A phenylalanine, one residue from the end of the target chain, sits in a site made of helix, strand and loop on the ATP synthase epsilon chain of Aliarcobacter butzleri. The binder is a nanobody of 113 residues. All structures here are models, and every statement about binding is a prediction drawn from the modeled interface, not a measurement.

Target: MDTIKLSIVTPNGEIFNDDVKTVTLPGKEGEFGVLPGHSSLVSSLTVGVIVIEKVDSTEAVAINWGHVKVDEKSVDVLADGAIALTAGKDSEIAKNIEAAKELVNSVKDSNISVAAVEAKINSFA

Starting nanobody: QVQLQESGGGLVQPGGSLRLSCAASGTLSRLWAMGWYRQAPGKERELVASINVRDKLDYAESVEGRFTISRDNVKNTLYLQMNSLKPEDTAMYYCRDEIFGSWGQGTQVTVSS

Co-folded model of the target and the binder:
Amino acid sequence: MDTIKLSIVTPNGEIFNDDVKTVTLPGKEGEFGVLPGHSSLVSSLTVGVIVIEKVDSTEAVAINWGHVKVDEKSVDVLADGAIALTAGKDSEIAKNIEAAKELVNSVKDSNISVAAVEAKINSFA
Amino acid sequence: QVQLQESGGGLVQPGGSLRLSCAASGTLSRLWAMGWYRQAPGKERELVASINVRDKLDYAESVEGRFTISRDNVKNTLYLQMNSLKPEDTAMYYCRDEIFGSWGQGTQVTVSS
């Protein structure tokens, strides 16, 4: 098995739930990647973009902040706010890109470049 | 982590052509969103061409119609085909992973008679 189960939820509901090859998370001390079989950890997440790689595609979820629990077979993210960048039809994607920029811009954190996060969001536009 | 290595630069006469390559390697390397940038002596680094996750292309006005960006996800290689080269295209050319912000070390392009 070369996948790991990724779950991303917010107080308003589930944003993502699927098997993925890898996920890259915006950790408090920098981005880090999770592969199947990763050792257990719990970490805080900052404003940023969760980058999701599947076999033939990439998806992304913008978050304002959250926490993650990683086990060998699962990654469970709890985010305060989250916007899936690549879900839905083209008209929905453009709307979600703008919503993600608004979410990221609402966060005031001197340690994180909002411009850099917005540039990453634009890579999925 | 993505490692990027540019190649294909060199000396060429005005009106000539070059094809730049950028090879990507690493455990998480995929060419999902990439760009070519250039920096001439005494100038700021500027975007030349980019391709995003959805295959949308963007070109600097100064190179549009002369340069073509492309990628080969089987070879994990980004290309820049440069035609009708001008002396003002002289610069160090860099590839960049737009998702993670990694840069290559650059390849020199010199257009001179």
């Amino acid at each position: 098995m070369d996948t790991i189960k990724l779950s991303i939820v917010t107080p308003n509901g589930e944003i993502f739930n699927d098997d993925v090859k890898t996920v890259t998370l915006p950790g408090k001390e920098g981005e880090f990647g999770v592969l199947p079989g990763h050792s257990s950890l719990v970490s805080s997440l900052t404003v940023g973009v969760i980058v999701i790689e599947k076999v033939d595609s990439t998806e992304a979820v913008a978050i304002n902040w959250g926490h993650v629990k990683v086990d060998e077979k699962s990654v469970d993210v709890l985010a305060d706010g989250a916007i899936a960048l690549t879900a839905g039809k083209d008209s929905e994607i453009a709307k979600n890109i703008e919503a993600a920029k608004e979410l990221v811009n609402s966060v005031k954190d001197s340690n994180i470049s909002v411009a850099a996060v917005e540039a990453k969001i634009n890579s999925f536009a | 982590q993505v490692q990027l290595q540019e190649s294909g630069g060199g000396l060429v006469q005005p009106g000539g052509s070059l094809r730049l390559s950028c090879a990507a390697s690493g455990t998480l390397s995929r060419l999902w969103a990439m760009g070519w940038y250039r920096q001439a002596p005494g100038k700021e680094r500027e975007l030349v061409a980019s391709i995003n996750v959805r295959d949308k292309l963007d070109y600097a006005e100064s190179v549009e119609g002369r340069f073509t960006i492309s990628r080969d996800n089987v070879k994990n290689t980004l290309y820049l085909q440069m035609n009708s080269l001008k002396p003002e295209d002289t610069a160090m050319y860099y590839c960049r992973d737009e998702i993670f912000g990694s840069w290559g070390q650059g390849t020199q392009v010199t257009v001179s008679s």

Numbering is sequential along each chain, with no antibody scheme applied. Substitutions are always in the nanobody, and each mutant is compared with the parent, the best design up to that point.

V53Y alters a CDR2 valine that packs against target T58, S123 and F124 and shares a backbone hydrogen bond with S123. The mutant's affinity is estimated to be lower than the parent's. It yields no reliable pose, so the contacts cannot say why.

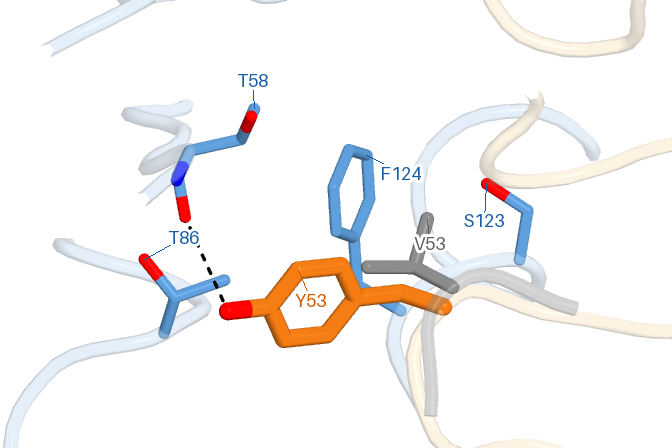
V53Y beside target T58, T86, S123 and F124, with the old side chain gray, the new one orange and target residues blue. Throughout, dashed lines are the polar contacts of just the one model drawn; the description keeps to bonds found in a majority of the models.

R54P replaces a CDR2 arginine that forms a salt bridge with target D90, packs on A125 and hydrogen-bonds to its backbone. The substitution is predicted to hurt binding, and the model cannot place the mutant with confidence. Proline has neither a charge nor a backbone NH, and it restricts the loop, any of which could matter.

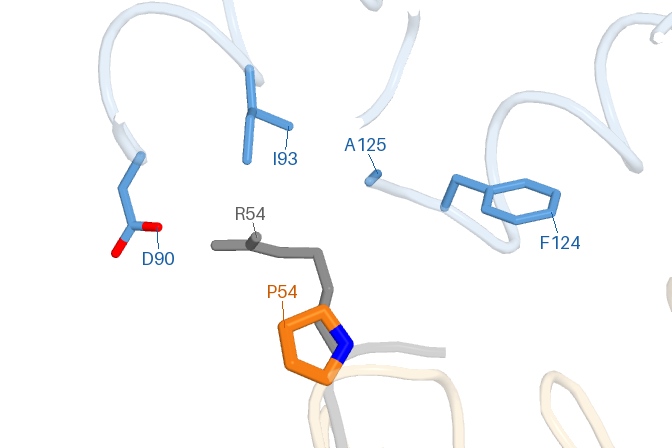
R54P overlaid on the parent's pose, with target D90, I93, F124 and A125.

W32N+F100S exchanges two aromatics for small polar residues. In CDR1, W32 hydrogen-bonds to target E53 and rests on S57 and T58, while F100 in CDR3 lies against target T24 and V51. The mutant is a worse predicted binder than the parent and has no dependable pose. Lost packing is a plausible cause, but the two effects cannot be separated.

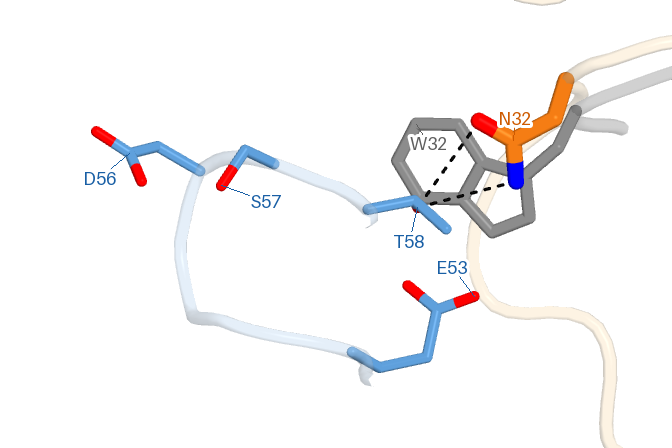
W32N with target E53, D56, S57 and T58.

F100L changes only the residue over target T24 and V51. Estimated affinity falls below the parent's, again without a trustworthy pose. Hydrophobic character alone appears insufficient at this position.

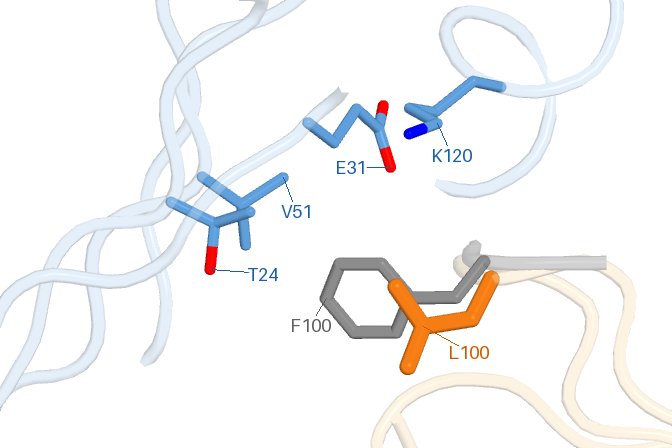
F100L with target T24, E31, V51 and K120.

N52Q lengthens a CDR2 side chain that packs on target S123 and hydrogen-bonds to the backbone of A125. It is predicted to help binding and is carried forward. Q52 packs on both S123 and A125. Nanobody V53 gains a backbone hydrogen bond with A125 as R54 loses its bond there, while W32 reaches target D56 and A33 meets S123. The benefit probably comes from this broader reseating.

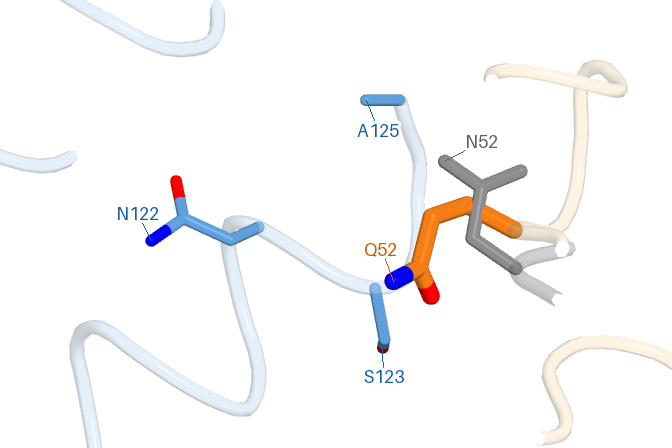
N52Q with target N122, S123 and A125.

Q52T+V53Y alters the neighbors that together cover target T58 and S123 through A125. The mutant is expected to bind less well than the parent. T52 hydrogen-bonds to the A125 backbone, and Y53 bonds to the T58 backbone and packs on T86 and F124. However, nanobody W32 loses its hydrogen bond to target E53 and its packing on E53 and D56, which may outweigh the new contacts.

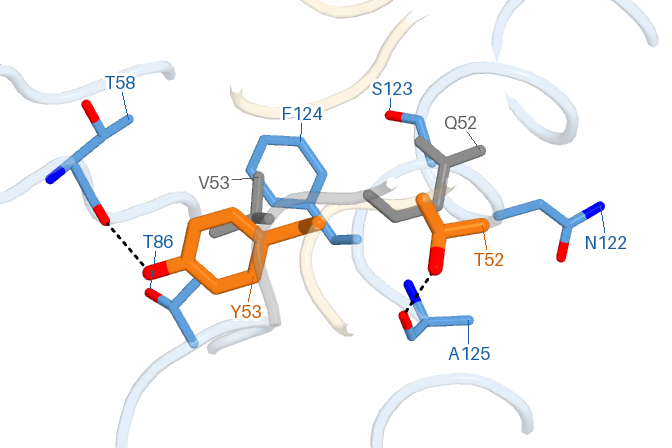
Q52T+V53Y with target T58, T86, N122, S123, F124 and A125.

W32Y swaps the tryptophan that hydrogen-bonds to target E53 and packs on E53, D56, S57 and T58. Affinity is estimated to be lower than the parent's. Y32 keeps only the packing on S57 and T58, suggesting that an aromatic ring does not make up for the lost hold on E53.

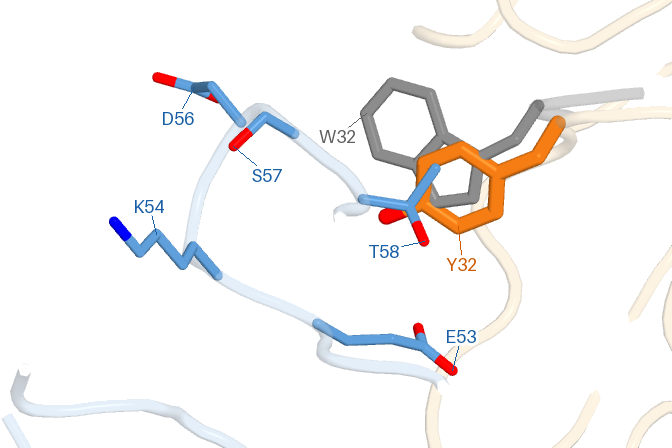
W32Y with target E53, K54, D56, S57 and T58.

Q52N+G101D restores asparagine against target S123 and A125 and changes a CDR3 glycine with no persistent target contact. The pair is predicted to weaken binding. N52 recovers its bond to the A125 backbone, but the nanobody loses the contacts of A33 with S123, V53 with A125 and W32 packing on E53. D101 makes no lasting contact. Undoing N52Q could explain the result, although a cost from D101 is not excluded.

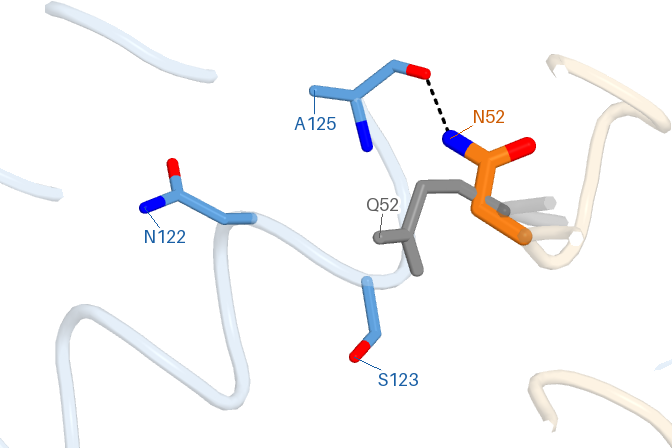
Q52N with target N122, S123 and A125.

T27R changes a CDR1 residue that does not consistently touch the target. The mutant is predicted to be about as good a binder as the parent, which is retained. R27 hydrogen-bonds to target T24, but this peripheral bond seems to add little.

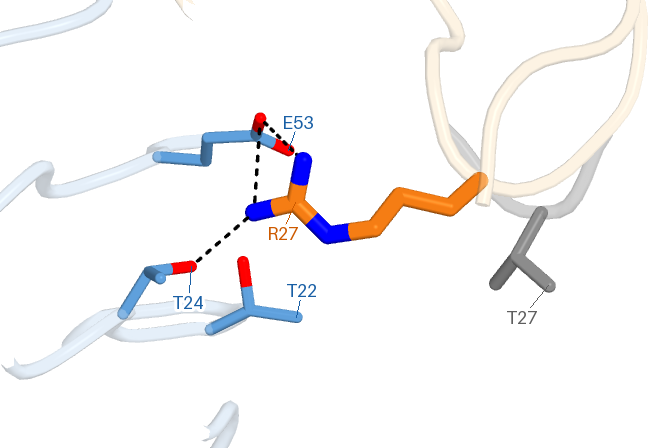
T27R with target T22, T24 and E53.

F100R puts a positive charge in place of the ring on target T24 and V51. Estimated affinity is higher than the parent's, and the mutant becomes the new parent. R100 forms a salt bridge with target E53, although neighboring I99 loses its packing on V51 and its backbone hydrogen bond to K120. Pairing with the glutamate, which phenylalanine, leucine and serine cannot do, likely more than repays those losses.

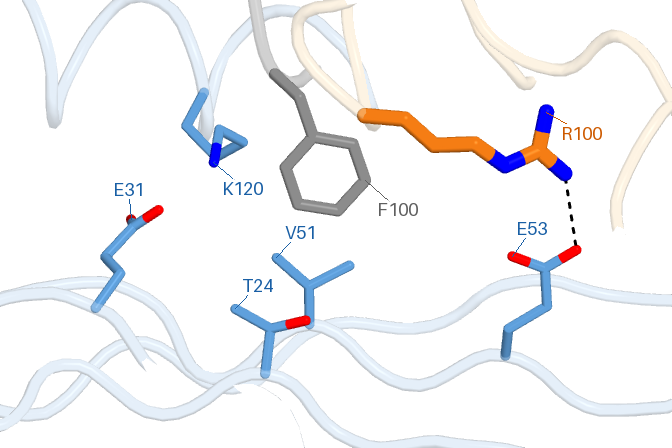
F100R with target T24, E31, V51, E53 and K120.

Q52T+V53Y is now made in the R100 background, again replacing the residues over target T58 and S123 through A125. Here it is predicted to help binding, and both substitutions are kept. T52 and Y53 make the same contacts as before. Nanobody W32 gains a hydrogen bond to T58, and I99 recovers V51 and K120, while W32 releases E53 and D56 and R30 loses a salt bridge with D56. With R100 available to pair with target E53, losing the tryptophan's bond may now cost less. The same pair thus has opposite predicted effects in parents that differ at one position.

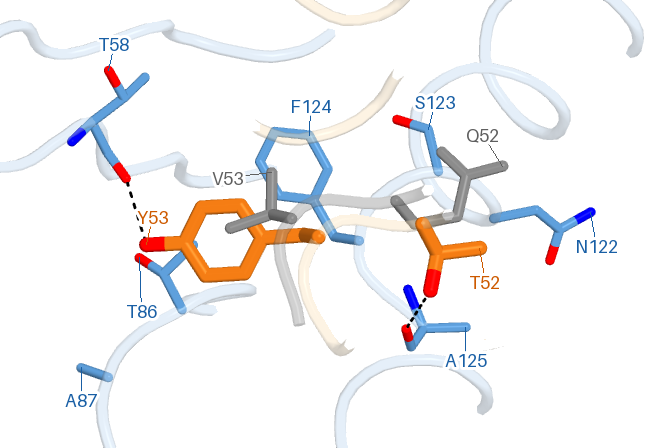
Q52T+V53Y with target T58, T86, A87, N122, S123, F124 and A125.

W32D replaces a tryptophan that now packs on target S57 and T58 and hydrogen-bonds to T58. The mutant is a better predicted binder than the parent and takes its place. D32 preserves the bond and packing with T58. Nanobody R30 gains a salt bridge with target E53, packs on S57 and bonds to its backbone. Removing the bulky ring, which no longer holds E53, probably gives R30 room, and the negative charge may help position it.

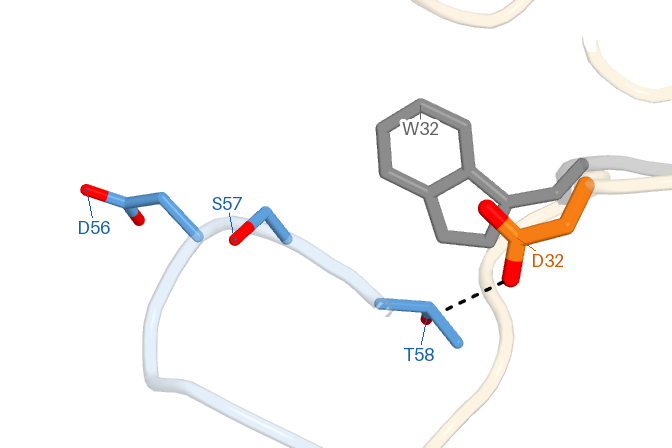
W32D with target D56, S57 and T58.

T52D introduces a charge where threonine packs on target S123 and hydrogen-bonds to the A125 backbone. Affinity is estimated to be far lower than the parent's, and no convincing pose emerges. A125 ends the modeled chain, so repulsion from its terminal carboxylate is a possible cause. That would fit the accommodation of neutral asparagine, glutamine and threonine here.

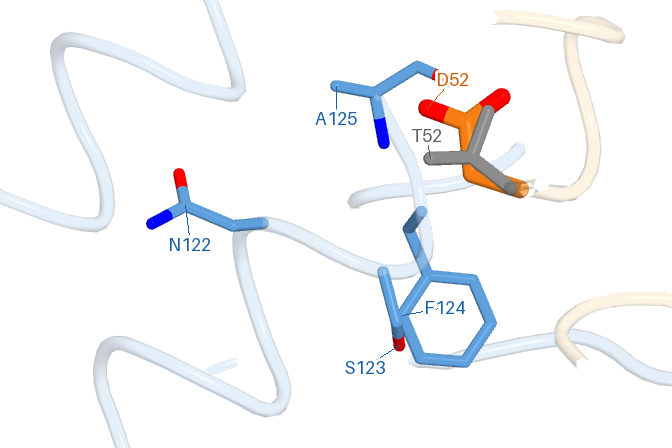
T52D overlaid on the parent's pose, with target N122, S123, F124 and A125.

T27R is repeated in the current parent, where the threonine still has no stable contact. Predicted binding is essentially unchanged, and the substitution is not kept. R27 now lies near the likewise positive target K21, with no evident penalty.

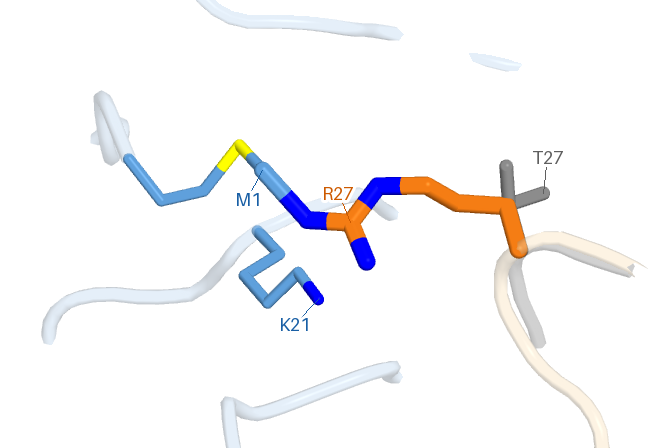
T27R with target M1 and K21.

D55G removes a CDR2 side chain that makes no sustained contact with the target. The mutant is expected to bind about as well as the parent, which stays. G55 is also out of contact, consistent with a position outside the interface.

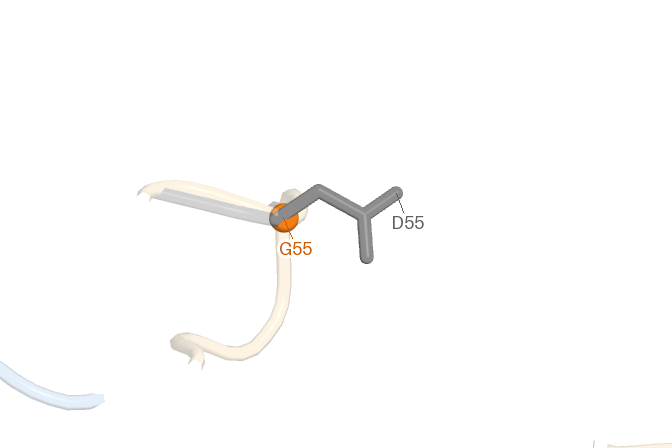
D55G, with no target residue near enough to be drawn.

E98Y enlarges a CDR3 residue that only grazes target K120 and S123. Estimated affinity is far below the parent's. Y98 packs on S123, but the nanobody shifts, and R30 loses its salt bridge with target E53 and its hydrogen bonds to T58 and the S57 backbone. The ring probably pushes the binder out of register, though loss of the acid near K120 may contribute.

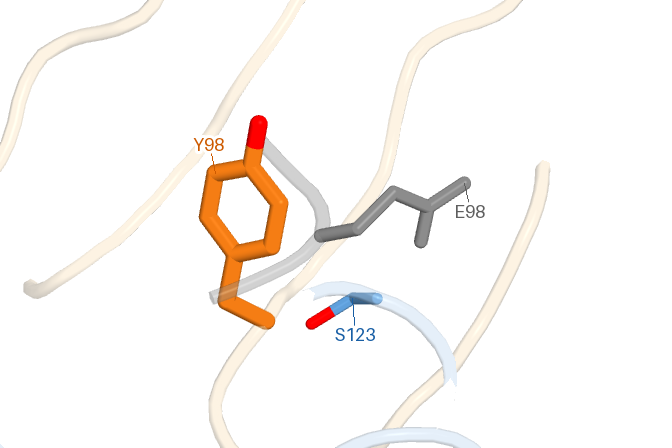
E98Y with target S123.

L28G removes a CDR1 side chain that packs on target E53. It is predicted to leave binding about the same and is not adopted. G28 makes no regular contact, so the leucine's packing appears dispensable.

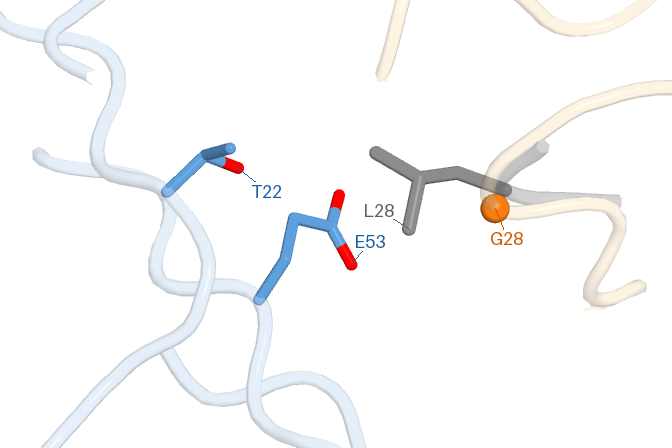
L28G with target T22 and E53.

The best design overall is the W32D mutant, which carries W32D+N52T+V53Y+F100R relative to the start. Its modeled interface is confident, and it is predicted to bind far better than the starting nanobody.

Final nanobody: QVQLQESGGGLVQPGGSLRLSCAASGTLSRLDAMGWYRQAPGKERELVASITYRDKLDYAESVEGRFTISRDNVKNTLYLQMNSLKPEDTAMYYCRDEIRGSWGQGTQVTVSS

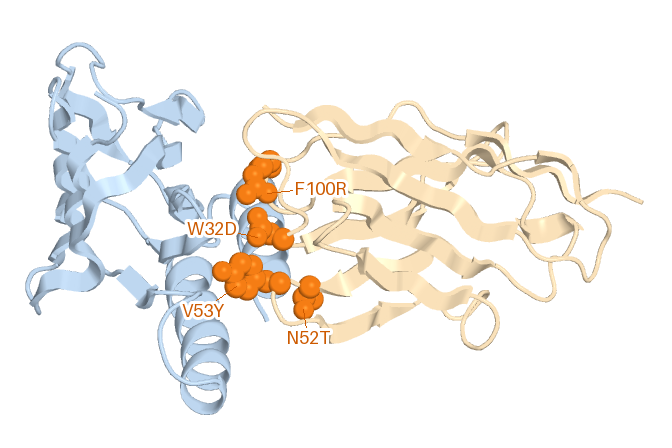
The final complex, with the target pale blue, the nanobody pale orange and side chains that differ from the start as orange spheres.

The predictions favor a binder that meets target E53 with positive charge and holds both T58 and the chain's C terminus. Nanobody R30 and R100 each pair with E53 and hydrogen-bond to T58, and R30 also bonds to the backbone of the target's K54, V55 and S57. Once R100 is in place, a small aspartate at position 32 is preferred to tryptophan. At the C terminus, the models favor a neutral polar residue at nanobody position 52, with threonine and Y53 preferred as a pair in the R100 background. Y53 covers target T86 and F124, R54 packs on I93 and A125 and bonds to nearby backbone, and hydrophobic I99 lies on V51 and F124.

The predictions argue against aspartate at nanobody position 52, proline at 54, tyrosine at 98 and leucine at 100, and against giving up a bond to target E53 before another residue can supply one. The substitutions tried at positions 27, 28 and 55 make little predicted difference.